# An antibody against the helical face of CueR

A tyrosine sat in the middle of our site, on a helix with basic residues toward one end and a patch of leucines toward the other. It belonged to the HTH merR-type domain of CueR, a transcriptional regulator from Bacillus subtilis.

Here was the target: TYRISELAALAGVTKRTVDYYTNLGLLTPARSCSNYRYYDENALKRLIFIVDCKKQRLALSDIKDRLEN

And here was the starting antibody Fv: VH: QVQLVQSGAEVKKPGASVKVSCKASGYTFDDYLLHWVRQAPGQGLEWMGYINMLNGKPKYNEKFKGKATMTSDTSASTAYMELSSLRSDDTAVYYCARFPGTPDQSEDYWGQGTTVTVSS VL: DIVMTQSPSTLSASVGDRVTITCKASQSVDDYLAWYQQKPGKAPKLLISDASSLQSGVPSRFSGSGSGTEFTLTISSLQPDDFATYFCQQDESSTYTFGQGTKLEIK

Backbone model:
Amino acid sequence: TYRISELAALAGVTKRTVDYYTNLGLLTPARSCSNYRYYDENALKRLIFIVDCKKQRLALSDIKDRLEN
Amino acid sequence: QVQLVQSGAEVKKPGASVKVSCKASGYTFDDYLLHWVRQAPGQGLEWMGYINMLNGKPKYNEKFKGKATMTSDTSASTAYMELSSLRSDDTAVYYCARFPGTPDQSEDYWGQGTTVTVSS
Amino acid sequence: DIVMTQSPSTLSASVGDRVTITCKASQSVDDYLAWYQQKPGKAPKLLISDASSLQSGVPSRFSGSGSGTEFTLTISSLQPDDFATYFCQQDESSTYTFGQGTKLEIK
């Protein structure tokens, strides 16, 4: 499992970005207790996918559709 | 040219309800969380919750569960907040706001505020 | 829930003064701390995000510092335009609580 800062570093993004995508429902923490979030390997794969799609200038609504398919 | 434009001031009696709107323009509407913040006269800011514009689901500050209902209409680029069972201490200015998200969305945007006055 | 406590509640100062406002969190918020300025009759305006990152267009006399549970906003040389109410805000873990505010008044 990863803390938010570890996940962010592995994907080359800020903690702010990870929080934002989590709050939007694009990432799901493996567990969440109070203000502590932990992420698993599936979340890392999703985040990397989202980052790659943003490099292609896709809107998050389009990325969400791709993640659900 | 991001704009958040709120509906006009409301005067209500105790027990009534009110629905405030917040219309967004100048950005991709459904890529953001849209927050509601209230400010009672002479008081500080209270975060009420947000509506997730991507999936239409709200998240509430526990204090306002049962008082506030936050919804959206993506086709109209508009968010709504309904306040029920109004009391005099619900008198406040209600703001919608977009807080900073990712680094490329680093600016905040606020609506002009909607004054709701609850009096007998 | 995380409680944010600002001090002082009111600060009287003169143009040119160096002023410091403190914000204390009931538990660690890392650097997820923002500072807002609000003038009467206006919506708040973000000054500083992530504890110390100055927003575009905000004068360099504003600075923020701190992490964890204690944070400060400093105005190095107070200008007439700076008399306002200042709020800290934490945004850790998808909750967004504000401090009670600090009113900065002209002496």

Every structure and outcome in what follows came from computational prediction, not measurement, and real binding may differ. Antibody residues carry HC or LC for the heavy or light chain, residues without a prefix belong to CueR, and numbering is sequential along each chain.

Our tyrosine, Tyr20, lay against HC Thr102 and formed a hydrogen bond with the backbone of HC Asp31. On one side, CDR-H2 covered Leu24 and its neighbours. On the other, LC Asp31 made a salt bridge with Lys15, while LC Asp50 and LC Asp91 paired with Arg16. This antibody was the current lead as we began.

## The heavy-chain loops around Tyr20 and Leu24

The first design combined HC N52L + LC E92W. HC Asn52, in CDR-H2, rested on Leu24 and hydrogen-bonded to the backbone of Asn23 and Leu24, while LC Glu92, in CDR-L3, only grazed Asn35. The pair was predicted to be severely damaging. The leucine still lay against Asn23 and Leu24, but its side chain could offer no hydrogen bonds, and the tryptophan hardly reached Asn35. Leaving that backbone without a polar partner was a plausible cost, although the two edits were not separated.

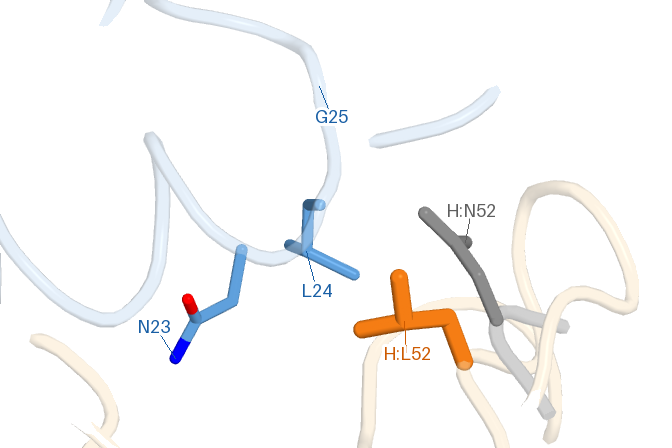
HC N52L beside Asn23, Leu24 and Gly25, with the old side chain in gray, the new one in orange and target residues in blue. The close-ups each come from a single predicted structure, whose polar contacts are dashed; the text counts only contacts that most of the models share.

Next came HC D31Y + LC T95Q. Besides its bond to Tyr20, HC Asp31 in CDR-H1 leaned on Leu60 and hydrogen-bonded to the backbone of Leu60 and Ser61. LC Thr95, in CDR-L3, had no lasting contact with CueR. Relative to the current lead, this combination was predicted to be harmful. The tyrosine kept the backbone bond to Tyr20 and touched Ser61, but the bonds to Leu60 and Ser61 disappeared. Since the glutamine found no partner either, suspicion fell mainly on the bulky ring.

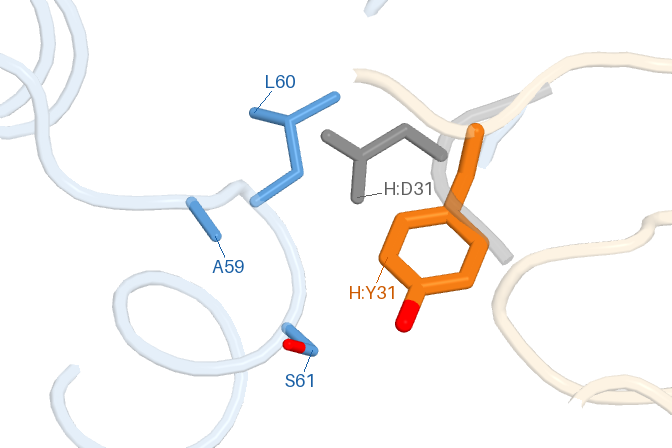
HC D31Y with Ala59, Leu60 and Ser61 of the target.

In CDR-H3, HC P103T replaced a proline that brushed Thr14 and Thr17. The edit was predicted to be neutral and was not kept. Threonine touched the same residues just as lightly, and a few contacts appeared elsewhere, including LC Tyr32 against Arg16. The loop apparently did not depend on proline's rigidity.

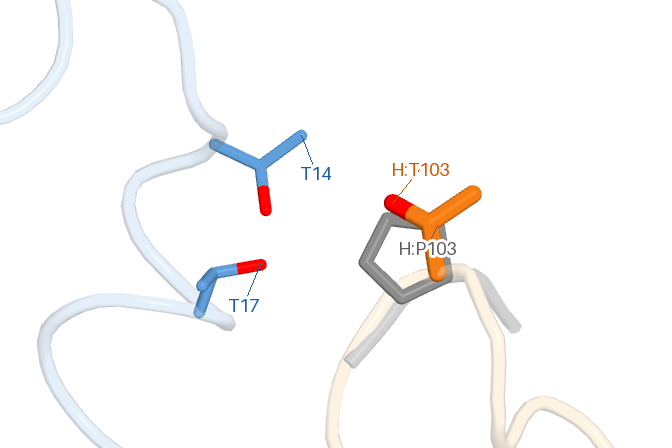
HC P103T next to Thr14 and Thr17 of the target.

HC Q105Y + LC E92Y changed two residues on the fringe: a CDR-H3 glutamine that skimmed Tyr20, and the glutamate near Asn35. Together they were predicted to be tolerated, with no net gain, so the current lead stood. LC Tyr92 settled against Asn35 and hydrogen-bonded to its backbone, whereas HC Tyr105 made no consistent contact. Meanwhile, HC Asp31 let go of Tyr20 and Leu60, and HC Asp30 engaged Tyr20, Lys54 and Ala59. Gains and losses may have cancelled.

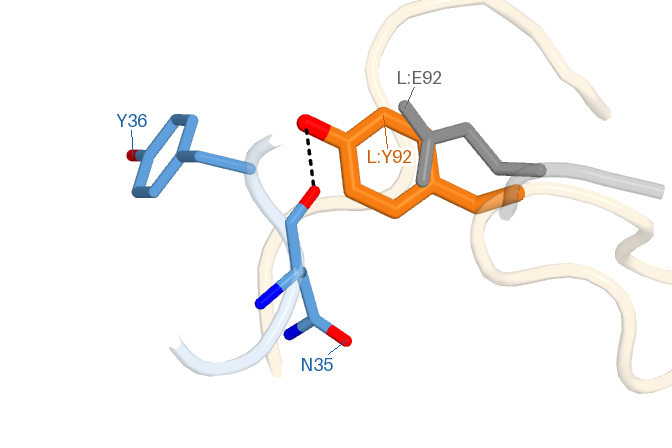
LC E92Y with Asn35 and Tyr36 of the target.

## CDR-H2 and the leucine patch

HC N52F changed only the asparagine that bonded to the backbone of Asn23 and Leu24. It was predicted to be strongly deleterious. No reliable arrangement of the complex emerged, so there were no new contacts to read. A large nonpolar ring probably suited neither the space nor the polar backbone at the end of this helix.

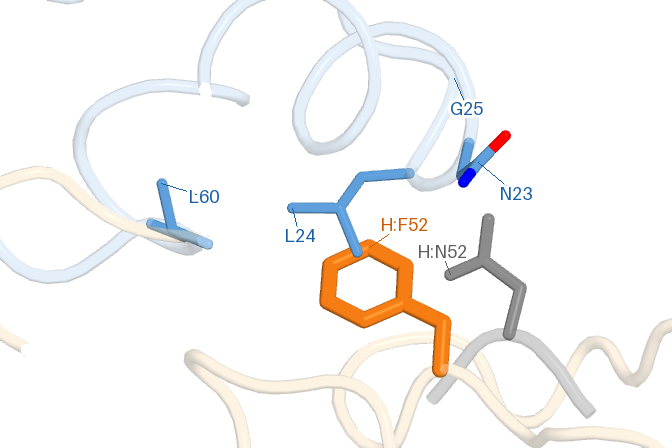
HC N52F shown with Asn23, Leu24, Gly25 and Leu60 of the target.

Two positions along, HC L54Y replaced a leucine nestled among Leu24, Leu26, Leu60, Ser61 and Lys64. The swap was predicted to be very harmful. Tyrosine retained Ser61 and Lys64 but lost touch with the leucines, and new contacts elsewhere, such as HC Tyr50 on Asn23, did not compensate. The patch seemed to prefer a compact, branched hydrocarbon to a long ring with a polar tip.

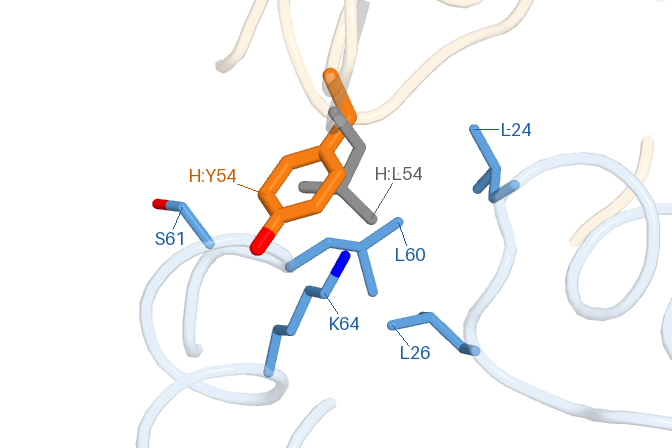
HC L54Y with the target's Leu24, Leu26, Leu60, Ser61 and Lys64.

## The light chain near Lys15 and Arg37

Across the interface, LC D31E + LC S94Y altered the CDR-L1 aspartate paired with Lys15 and a CDR-L3 serine in faint contact with Asn23 and Arg37. These edits were predicted to be harmless, but offered no advantage and were dropped. Glutamate preserved the salt bridge, and tyrosine spread over Thr22, Pro29 and Arg37. LC Glu92 also paired with Arg37, and LC Ser93 bonded to Asp19. The contacts did not explain why this richer interface fared no better.

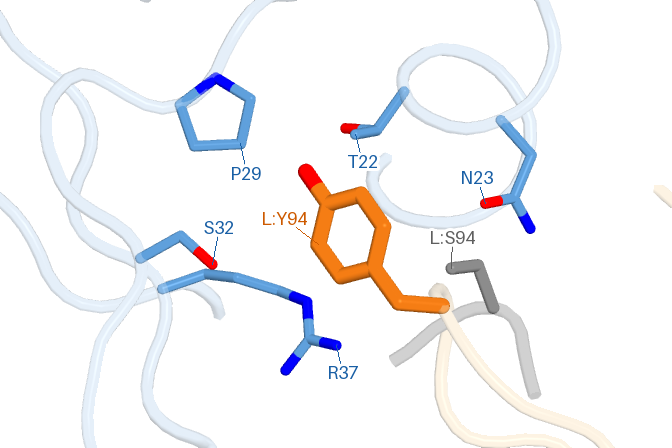
LC S94Y with Thr22, Asn23, Pro29, Ser32 and Arg37 of the target.

## CDR-H1 and CDR-H2 around Leu60

HC D31F, on its own, replaced the aspartate that linked Tyr20 with the backbone of Leu60 and Ser61. This was predicted to be damaging. Phenylalanine held no stable contact with CueR, while its neighbours HC Asp30 and HC Tyr32 took up contact with Leu60. Together with the earlier tyrosine, this suggested that an aromatic ring fitted poorly here.

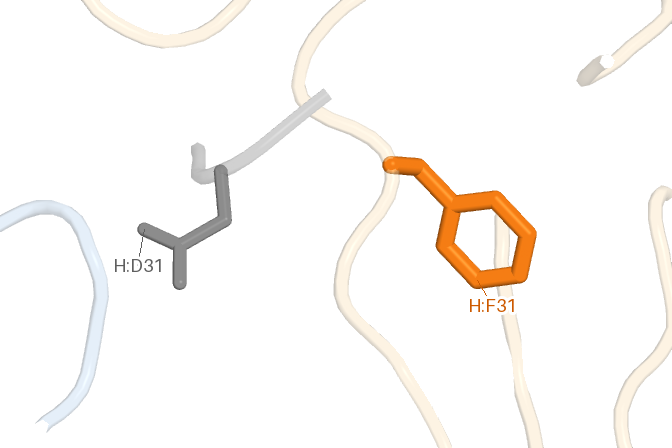
HC D31F with the old binder laid onto the new pose, where no target residue was close enough to draw.

HC D31Y + HC N52Y then changed both side chains that bonded to the target's backbone, one at Leu60 and Ser61, the other at Asn23 and Leu24. The combination was predicted to be highly deleterious, and the antibody could not be placed on CueR with confidence. That agreed with the earlier aromatic edits at these positions, though it did not reveal each one's share.

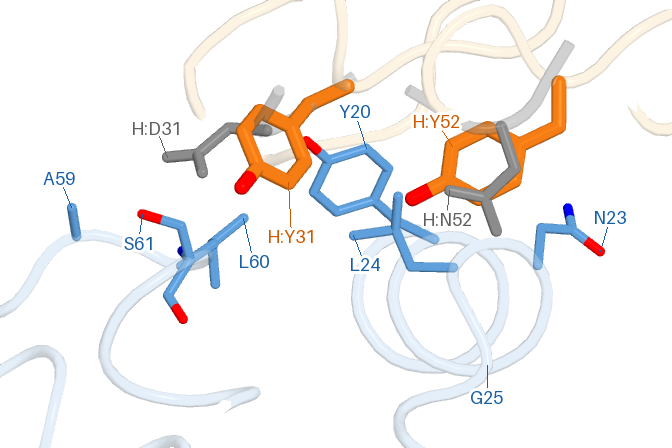
HC D31Y + HC N52Y with target residues including Tyr20, Asn23, Leu24, Leu60 and Ser61.

Within CDR-H2, HC Y50H + HC L54W exchanged a tyrosine that just reached Asn23 and the leucine seated in the hydrophobic patch. The result was predicted to be severely harmful. Yet histidine still grazed Asn23, and tryptophan touched everything the leucine had. HC Asp30 took over the Leu60 contacts from HC Asp31. The contacts alone gave no clear explanation, but an ill-fitting ring at HC position 54 would match the result with tyrosine.

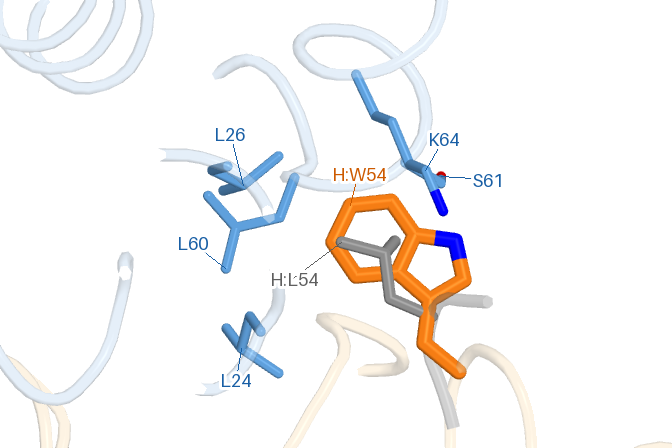
HC L54W among the target's Leu24, Leu26, Leu60, Ser61 and Lys64.

HC D31A trimmed away the carboxylate that bonded to the backbone of Leu60 and Ser61. The edit was predicted to be tolerated, leaving the current lead in place. Alanine kept the backbone bond to Tyr20 and fitted against Leu24 and Leu60, while HC Asp30 bonded to the Leu60 backbone and paired with Lys54. So the carboxylate appeared dispensable, perhaps because its neighbour could stand in. The trouble with the rings had more likely been their bulk.

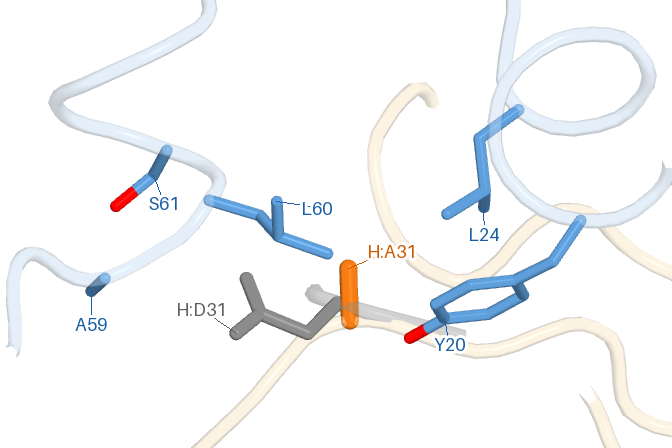
HC D31A with Tyr20, Leu24, Ala59, Leu60 and Ser61 of the target.

HC D31E + LC E92Y lengthened that same aspartate beside Tyr20, Leu60 and Ser61, and again replaced the glutamate at the edge of Asn35. This pair was predicted to be beneficial, and the design became the current lead. HC Glu31 kept the bond to Tyr20 and the hold on Leu60, though not the bond to Ser61. LC Tyr92 once more lay on Asn35 and bonded to its backbone. Perhaps that contact paid off now because CDR-H1 stayed anchored, but neither edit was tested alone.

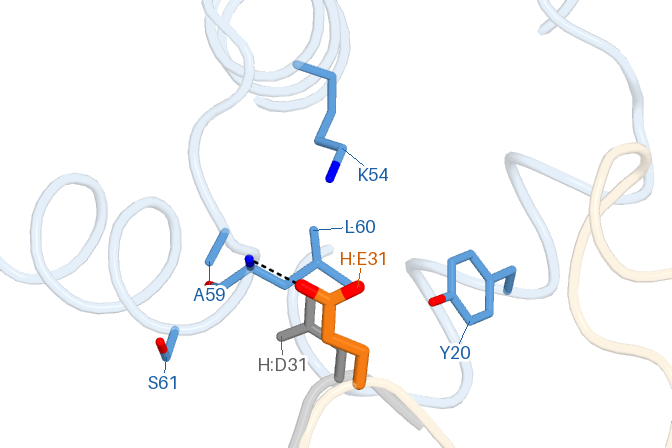
HC D31E with Tyr20, Lys54, Ala59, Leu60 and Ser61 of the target.

On that background came HC Y32F + HC M53G. The CDR-H1 tyrosine lightly touched Tyr20 and Leu24, and the CDR-H2 methionine had no persistent contact with the target. The edits were predicted to be advantageous, and both were carried into the current lead. Phenylalanine only brushed Leu24 and glycine stayed out of contact, so the contacts did not account for the gain. Removing a hydroxyl near leucine, or freeing the backbone between HC Asn52 and HC Leu54, might have helped.

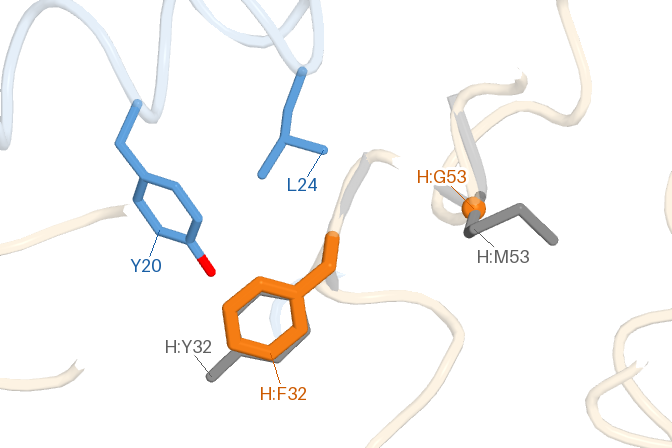
HC Y32F + HC M53G shown with Tyr20 and Leu24 of the target.

## CDR-L3 between Asn23 and Arg37

LC S94N replaced a serine that, in the current lead, hydrogen-bonded to Arg37. It was predicted to be slightly helpful and was kept. Asparagine gave up that bond and rested against Asn23, while Arg37 had a partner in LC Ser93. A somewhat closer fit may explain the small gain, although the earlier tyrosine suggested that added contact alone was not enough.

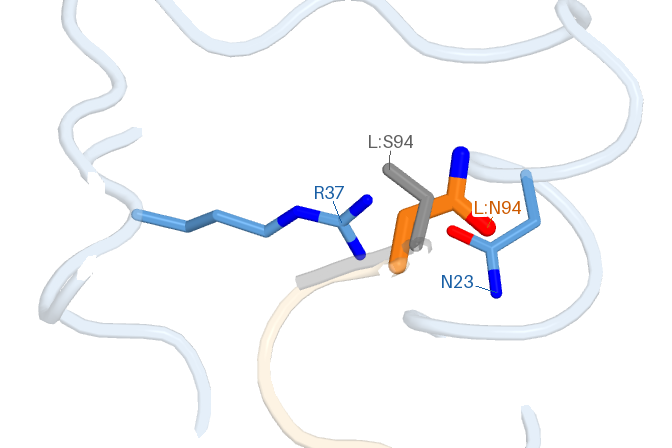
LC S94N with Asn23 and Arg37 of the target.

## The whole interface

That design was the best overall. It carried HC D31E + HC Y32F + HC M53G + LC E92Y + LC S94N, a set predicted to be highly advantageous over the start, and its interface was modelled with confidence.

Its sequence was: VH: QVQLVQSGAEVKKPGASVKVSCKASGYTFDEFLLHWVRQAPGQGLEWMGYINGLNGKPKYNEKFKGKATMTSDTSASTAYMELSSLRSDDTAVYYCARFPGTPDQSEDYWGQGTTVTVSS VL: DIVMTQSPSTLSASVGDRVTITCKASQSVDDYLAWYQQKPGKAPKLLISDASSLQSGVPSRFSGSGSGTEFTLTISSLQPDDFATYFCQQDYSNTYTFGQGTKLEIK

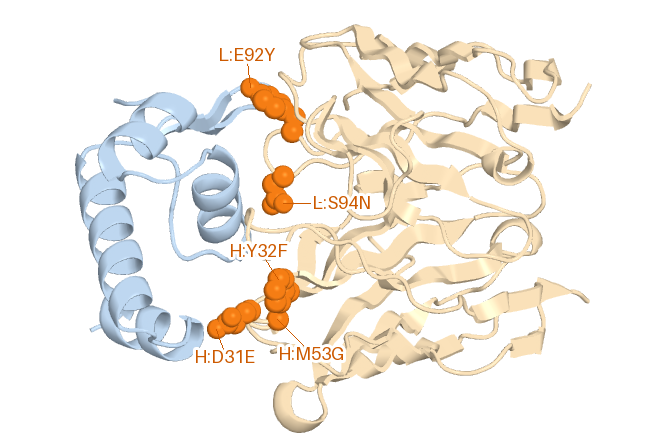
The whole final complex, with the target in pale blue, the binder in pale orange and side chains that differ from the start as orange spheres.

So what did CueR want from a binder? The predictions favored a small polar side chain at HC position 52, where asparagine met the Leu24 backbone, and an aliphatic one at HC position 54, where leucine joined Leu24, Leu26 and Leu60. At HC position 31, an acid or a small residue suited the space between Tyr20 and Leu60. HC Phe32 and HC Gly53 were favored as a pair.

On the light chain, the favored design faced Lys15 with LC Asp30 and LC Asp31, Arg16 with LC Asp50 and LC Asp91, and Asp19 with LC Tyr32, although no design tested removing those charges or that ring. It also placed LC Tyr92 against Asn35 and LC Asn94 against Asn23. Aromatic rings could be accommodated along CDR-L3, but the predictions favored keeping them out of HC positions 31, 52 and 54.